Substitutions in a minibinder against the endolysin of Klebsiella phage KP32

The starting design was a helical minibinder of 91 residues that rested its first two helices, and the loop between them, against the endolysin of Klebsiella phage KP32. All structures and effects described here were computed, and none was confirmed by experiment.

Target sequence: MAKVQFTKRQETSQIFVHCSATKATMDVGVREIRQWHKEQGWLDVGYHFIIRRDGTVEAGRDQDAVGSHVKGYNSTSVGVCLVGGIDAKGNPEANFTPAQMQALRSLLVELKVQYTGAVLMAHHDVAPKACPSFDLKRWWEKNELVTSDHG

Starting binder sequence: MPDIDPELARDLKMGLKALAKAPEEGWDPDHDEDRQLTVENAIEAYPELPAVRSEAKDVRRRARREGMSPRRKTKALAKMLYKTIEEEEAQ

Structure prediction before any mutation:
């Protein structure tokens, strides 16, 4: 019986945070995003984790597999996707829920322990894109020890 | 009839159609490796189709002779696979 065959990563040096570029009203998760990625000819959902608007963390592609999310880094990184990131007109907007941001903080703490020395990065750090539609580094500096009180 | 998981077959066929039809110049480079893997997985998933093995070999030989870019090669293989699978399913 044929199965999808992934390439395994040999090391993990980066953790990337993305957004799905969907509106705040769009309540989707890994099932929908996987479908969209396969419809474009990708092997599977490109991200390893998806954080739904209610803060639920869903597993995407096998965590040990090479992902499909950042050229030049797919073989050395884990990808985390926040559902959201655009307004009604399609412009970048940091519209993530408090539950999503709490889940992101917890997940990133766990991943940084699991992948000792991995660097936390935004898609915009290495490509001319707005993704993930907020300043990840500044947020991380403020929130690794405290709960965020911004929307 | 191929001995392939129906869900996998459906997904690969859908992806092959997208690759066959969309202009490769517009493809997001973040996902170039995955597109190659989709085509490779499709070739491996359909080893029992009479034409797949020989046509893949012919496309790969042409790609090498003409110096096709990786994207052009991927698209050429996707076109061949999509047509071959559609023809087999029509029987």

The binder's first helix ran from L8, against target A2 and K3, to L19, against target G41. Between them, binder D11 formed a salt bridge with target K38. In the binder's loop, D30 hydrogen bonded to target H123 and the K71 backbone and paired with target K129, while binder H31 lay against target W42. On the second helix, binder D34 paired with target R61, and binder T38 hydrogen bonded to the target backbone at G41 and L43. Each mutant of the binder was compared with the parent sequence, meaning the best design up to that point.

The first mutant carried L8Q, R35N and T38L, and its predicted affinity decreased. Leucine, having no hydroxyl, kept the contact with target G41 but gave up threonine's hydrogen bonds. Binder residue 8 shifted from target A2 and K3 to V4, and residue 35 remained marginal. The lost bonds or the added bulk may have contributed.

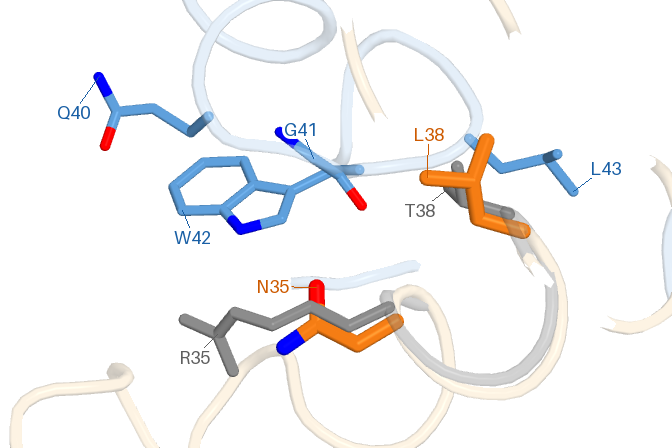
T38L and R35N near target Q40, G41, W42 and L43, with old side chains gray, new ones orange and target residues blue. In every panel, a dashed line is a polar contact in that particular model; the description keeps to bonds found in a majority of the models.

Combining E7Q, A18G and P47G increased predicted affinity. Binder Q7 only grazed target K38, G18 lost alanine's contact with target Q40, and binder G47 lay outside the interface. Elsewhere, binder D3 and D5 gained backbone hydrogen bonds with target M1, suggesting an indirect benefit at the amino termini. This mutant became the parent sequence.

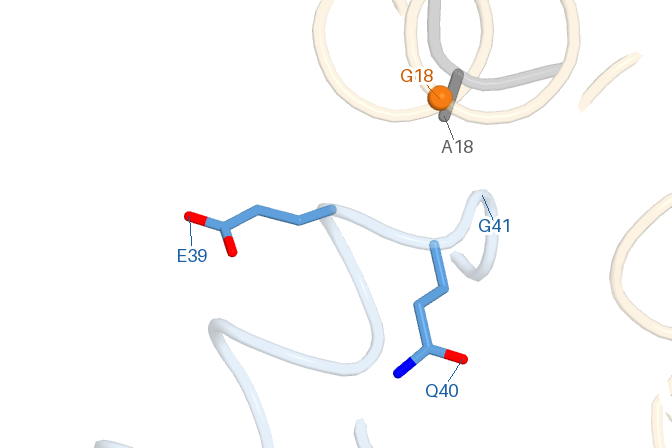
A18G beside target E39, Q40 and G41.

The set L8A, L37Q, T38V and D58R was predicted to be harmless, but offered no gain and was dropped. Valine exchanged a hydrogen bond to target G41 for nonpolar contact with W42, while still touching L43. Binder A8 lost the contacts with target M1 and K3, residue 37 moved from target F6 to L43, and binder R58 made no contact. Gains and losses may have cancelled.

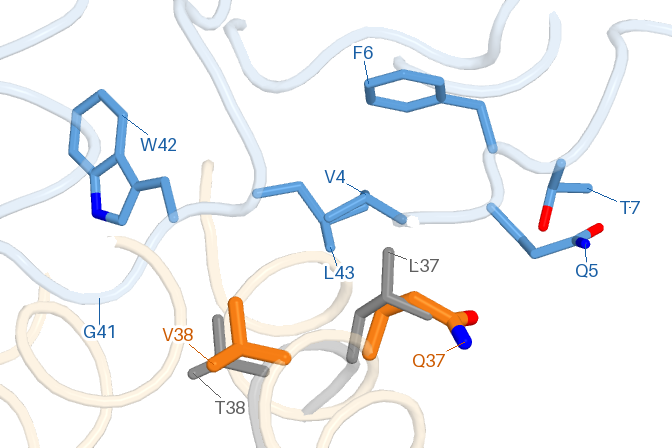
T38V and L37Q with target F6, G41, W42 and L43.

With L8Q, G15D and P29I, predicted affinity decreased sharply. The binder adopted a different pose, in which D15, on its first helix, formed a salt bridge with target K38. However, binder I29 lost proline's contact with target K71, and Q8 only brushed target A2. The original pose may have had little room for a side chain at position 15.

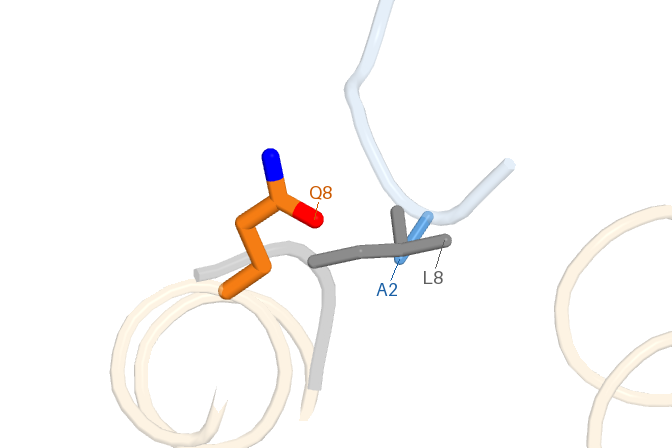
L8Q near target A2, with the old binder laid onto the new pose.

Together, D3Q, H31I, L37W and N41W were predicted to be very harmful. The binder could not be placed reliably, so its new contacts were unknown. Isoleucine could not reproduce histidine's hydrogen bonds to target S68, and the tryptophans may have crowded the surface around target F6 and L43.

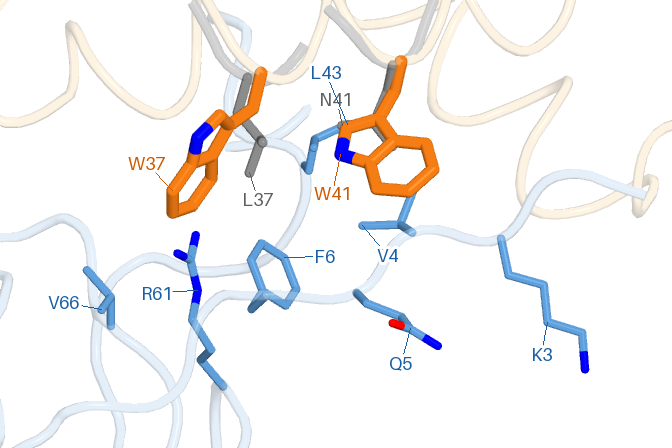
N41W and L37W with target V4, Q5, F6 and L43.

A large decrease in predicted affinity followed D5F, D11I, G15H and L19T. No dependable complex emerged. In the parent sequence, D11 had balanced the charge of target K38 and G15 had sat close to target G41, so lost charge pairing and added bulk were both plausible causes.

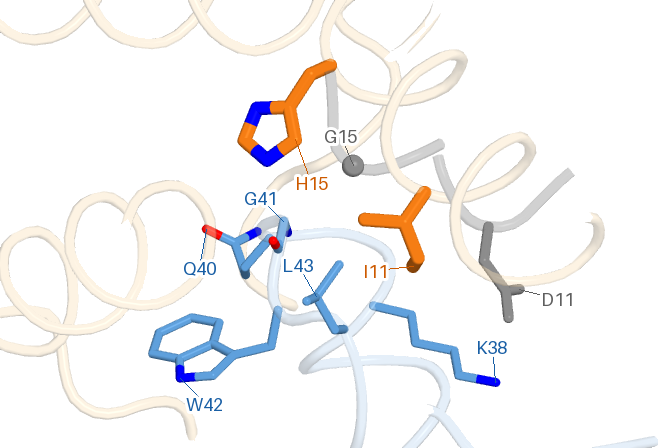
D11I and G15H near target K38, G41 and W42.

The mutant bearing G15E, G18H, D32E and T38F also showed a steep decrease in predicted affinity, and its placement was uncertain. Binder G15, G18 and T38 had all faced the target stretch from K38 to L43. Larger side chains there may have prevented the helices from approaching closely.

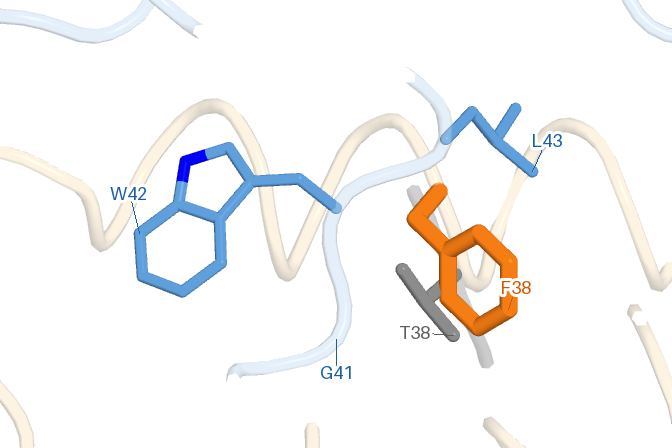
T38F beside target G41, W42 and L43.

D3M, G15T and T38M were predicted to be strongly harmful as a group. Binder T15 gained a hydrogen bond to the target K38 backbone, and M38 lay against target W42 and L43. Yet the hydrogen bond to target G41 disappeared, as did those from binder residues 3 and 5 to target M1. The new contacts apparently did not compensate.

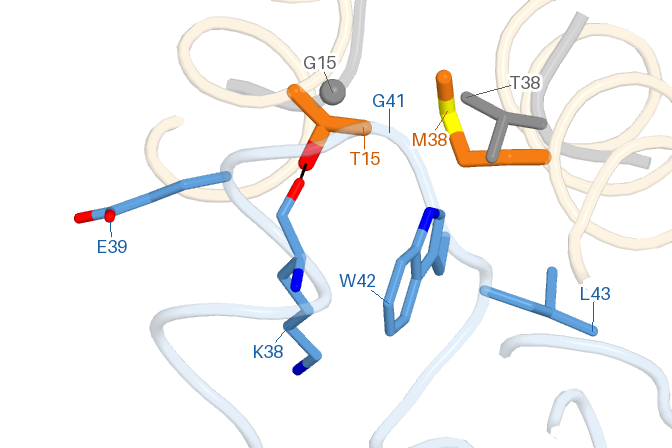
T38M and G15T with target K38, G41, W42 and L43.

Predicted affinity decreased with G15M, P29D and T38I. Binder M15 and I38 both reached target W42 and L43, and D29 formed a salt bridge with target K71. Meanwhile, binder D28 lost its salt bridge to target K129, and D30 its hydrogen bond to target H123. Extra packing on the helices may have come at the loop's expense.

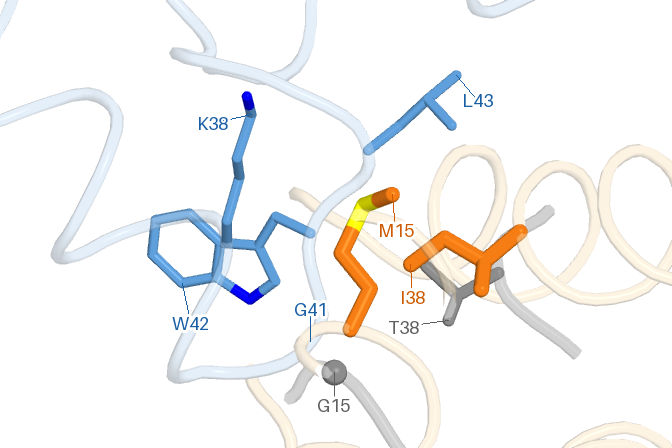
T38I and G15M with target K38, G41, W42 and L43.

Introducing L8A, L16A, T38V and S54R increased predicted affinity slightly. Valine, similar to threonine in shape but nonpolar, settled against target G41, W42 and L43, and binder D34 regained a hydrogen bond to the target L43 backbone. This fit may have outweighed the contacts with target M1 lost by binder residues 3, 5 and 8. Binder A16 and R54 made no lasting contact. All four substitutions entered the parent sequence.

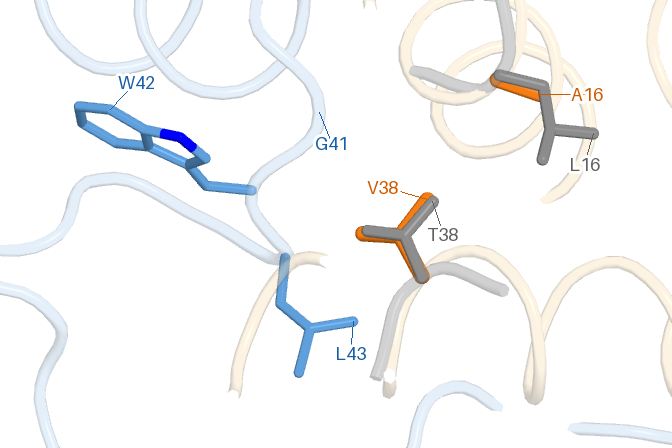
T38V and L16A with target G41, W42 and L43.

The combination of L37Q, V39T and M68W was predicted to be harmful. Glutamine touched target L43 as leucine had, and binder positions 39 and 68 stayed off the interface. Binder V38 lost contact with target G41, but the contacts offered little explanation.

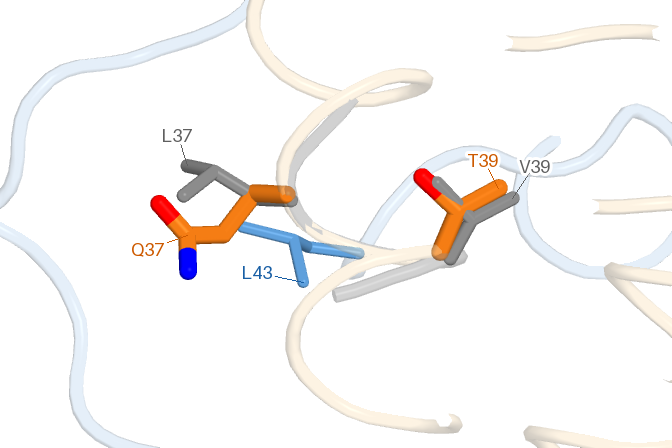
L37Q and V39T near target L43.

A22S, G26K, E55Q and M68W left predicted affinity essentially unchanged. None of these binder positions held a contact with the target before or after, and the parent sequence was retained.

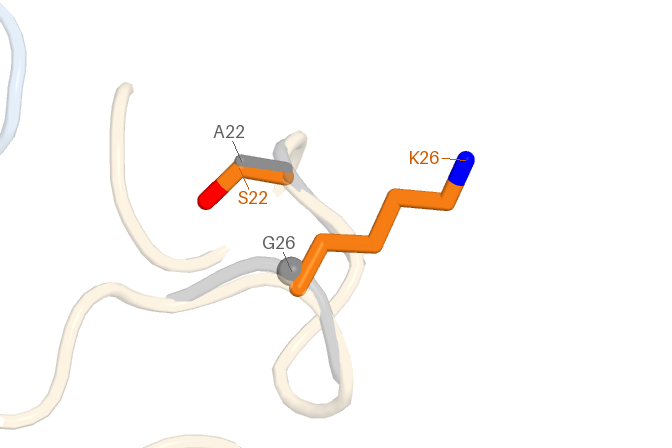
A22S and G26K, with no target residue near enough to be drawn.

When G26K, L37Q, D58R and T84I were combined, predicted affinity increased. Of these, only Q37 touched the target, still at L43, while binder D5 and A8 gained contact with target K3. The first three substitutions had each appeared in mutants that brought no gain, and T84I was never tested alone, so none could be credited individually. All were carried into the parent sequence.

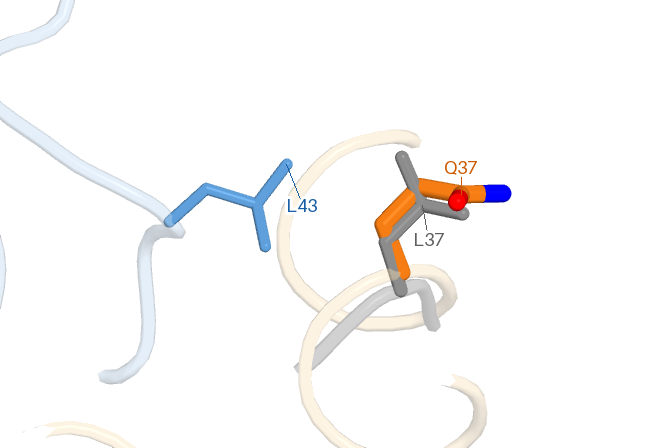
L37Q beside target L43.

The substitutions D3K, M14R, Q37L and V38I greatly decreased predicted affinity and left the binding geometry unresolved. Binder D3 had held target M1 and A2, and M14 had lain across target Q35, K38 and E39. Positive charge near the target's amino terminus and K38 may have been unfavorable, as may the extra bulk at binder position 38.

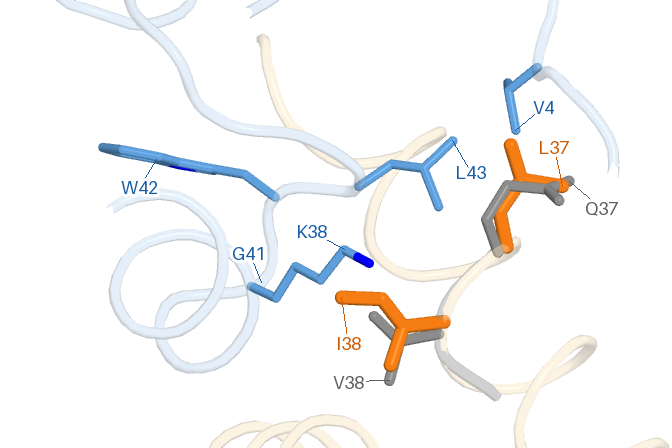
V38I and Q37L near target G41, W42 and L43, with the old binder laid onto the new pose.

A mutant with P6I, M14T, P29D and D30I suffered a large decrease in predicted affinity. Binder I30 still touched target H69 and V70, but lacked the carboxylate that had engaged target H123, K129 and the K71 backbone, a likely source of the loss. Binder T14 retained only target E39, while residues 6 and 29 kept their partners.

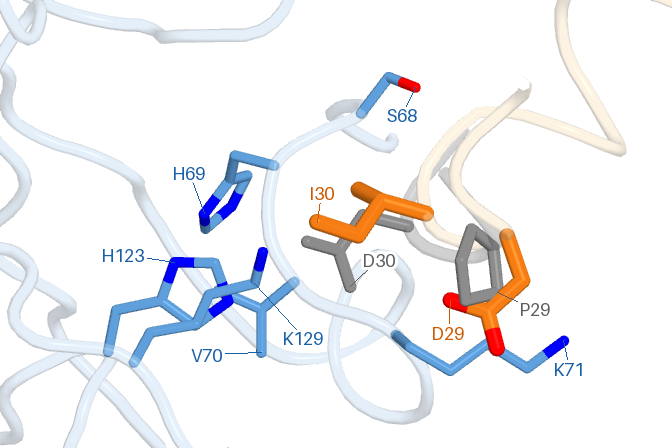
D30I and P29D with target H69, V70, K71, H123 and K129.

M14R, P29D, V38A and N41Q were jointly predicted to be harmful. Alanine no longer reached target W42, and arginine lost methionine's contacts with target Q35 and K38. Binder Q41 preserved the hydrogen bond to target Q5, and D29 added a salt bridge with target K71, which seemingly did not make up for the reduced packing.

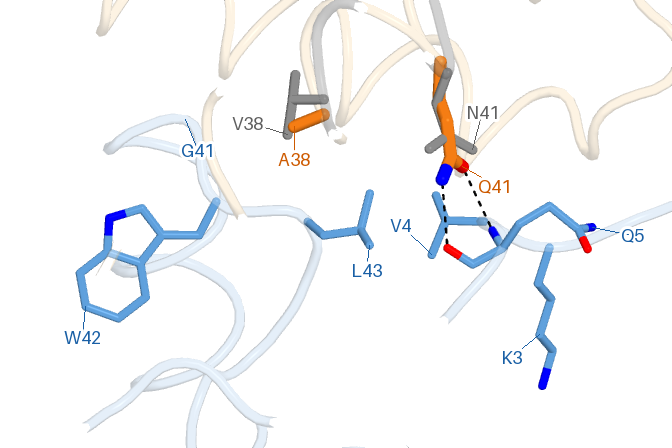
N41Q and V38A with target V4, Q5, W42 and L43.

Predicted affinity decreased greatly with D3L, D30W and R35D, and no trustworthy arrangement of the complex was found. Tryptophan was probably a poor replacement for a small anion beside target H123 and K129, although the loss of binder D3 could also have mattered.

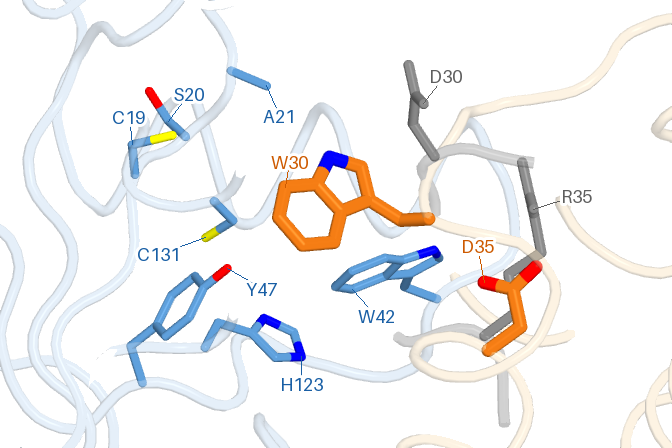
D30W and R35D near target W42, Y47 and H123, with the old binder laid onto the new pose.

The set Q7D, A8Q and V38N was predicted to be harmful. Asparagine kept valine's contacts and added hydrogen bonds to the target backbone at G41 and W42. However, binder D7 made no contact, residue 8 moved from target K3 to A2, and binder D3 released target M1 and A2. The new bonds may not have repaid those losses and the cost of stripping water from an amide.

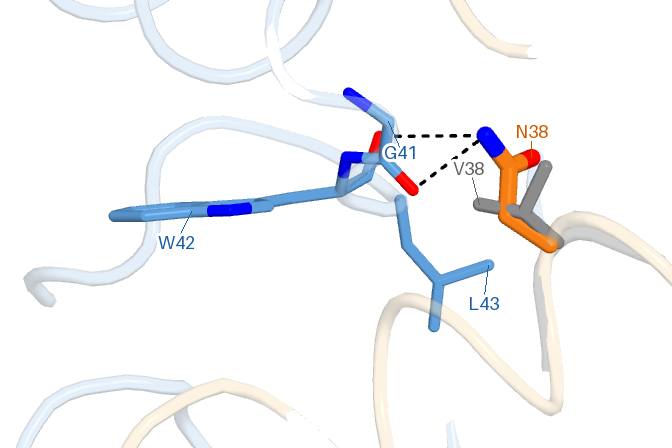
V38N beside target G41, W42 and L43.

The best design overall therefore carried E7Q, L8A, L16A, A18G, G26K, L37Q, T38V, P47G, S54R, D58R and T84I. Its interface was modelled with confidence, and its predicted affinity was far above that of the starting design.

Final binder sequence: MPDIDPQAARDLKMGAKGLAKAPEEKWDPDHDEDRQQVVENAIEAYGELPAVRREAKRVRRRARREGMSPRRKTKALAKMLYKIIEEEEAQ

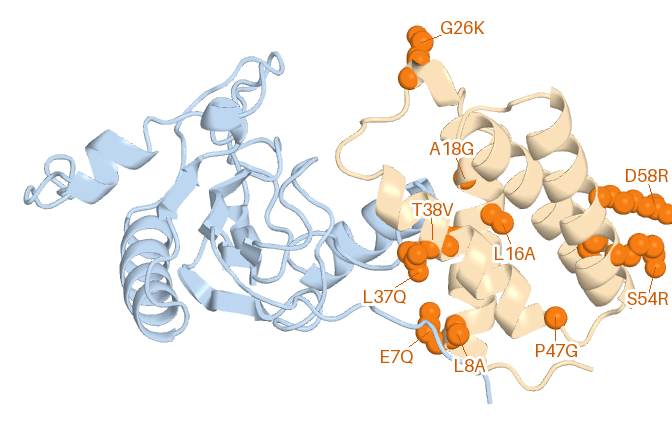
The final complex, with the target pale blue, the binder pale orange and side chains that differ from the start as orange spheres.

Because substitutions always came in groups, the preferences of single positions remained inferences. The predictions favored a polar anchor on the binder: D28 and D30 facing target K129, with D30 also bonded to target H123, H31 bonded to target S68, and D34 paired with target R61. On the first helix they favored an acidic D11 and a flexible, nonpolar M14 around target K38. Binder D3 and D5 held the target's amino terminus, and binder N41 bonded to the backbone of target Q5.

Against target G41, W42 and L43, the predictions favored compact binder residues, with glycine at position 15 and valine or threonine at 38, while position 37 accepted leucine or glutamine. They disfavored every mutant that added a side chain at 15, put anything else at 38, placed glutamine at 8, or replaced D3, M14, P29 or D30, even when a new salt bridge or hydrogen bond appeared in exchange.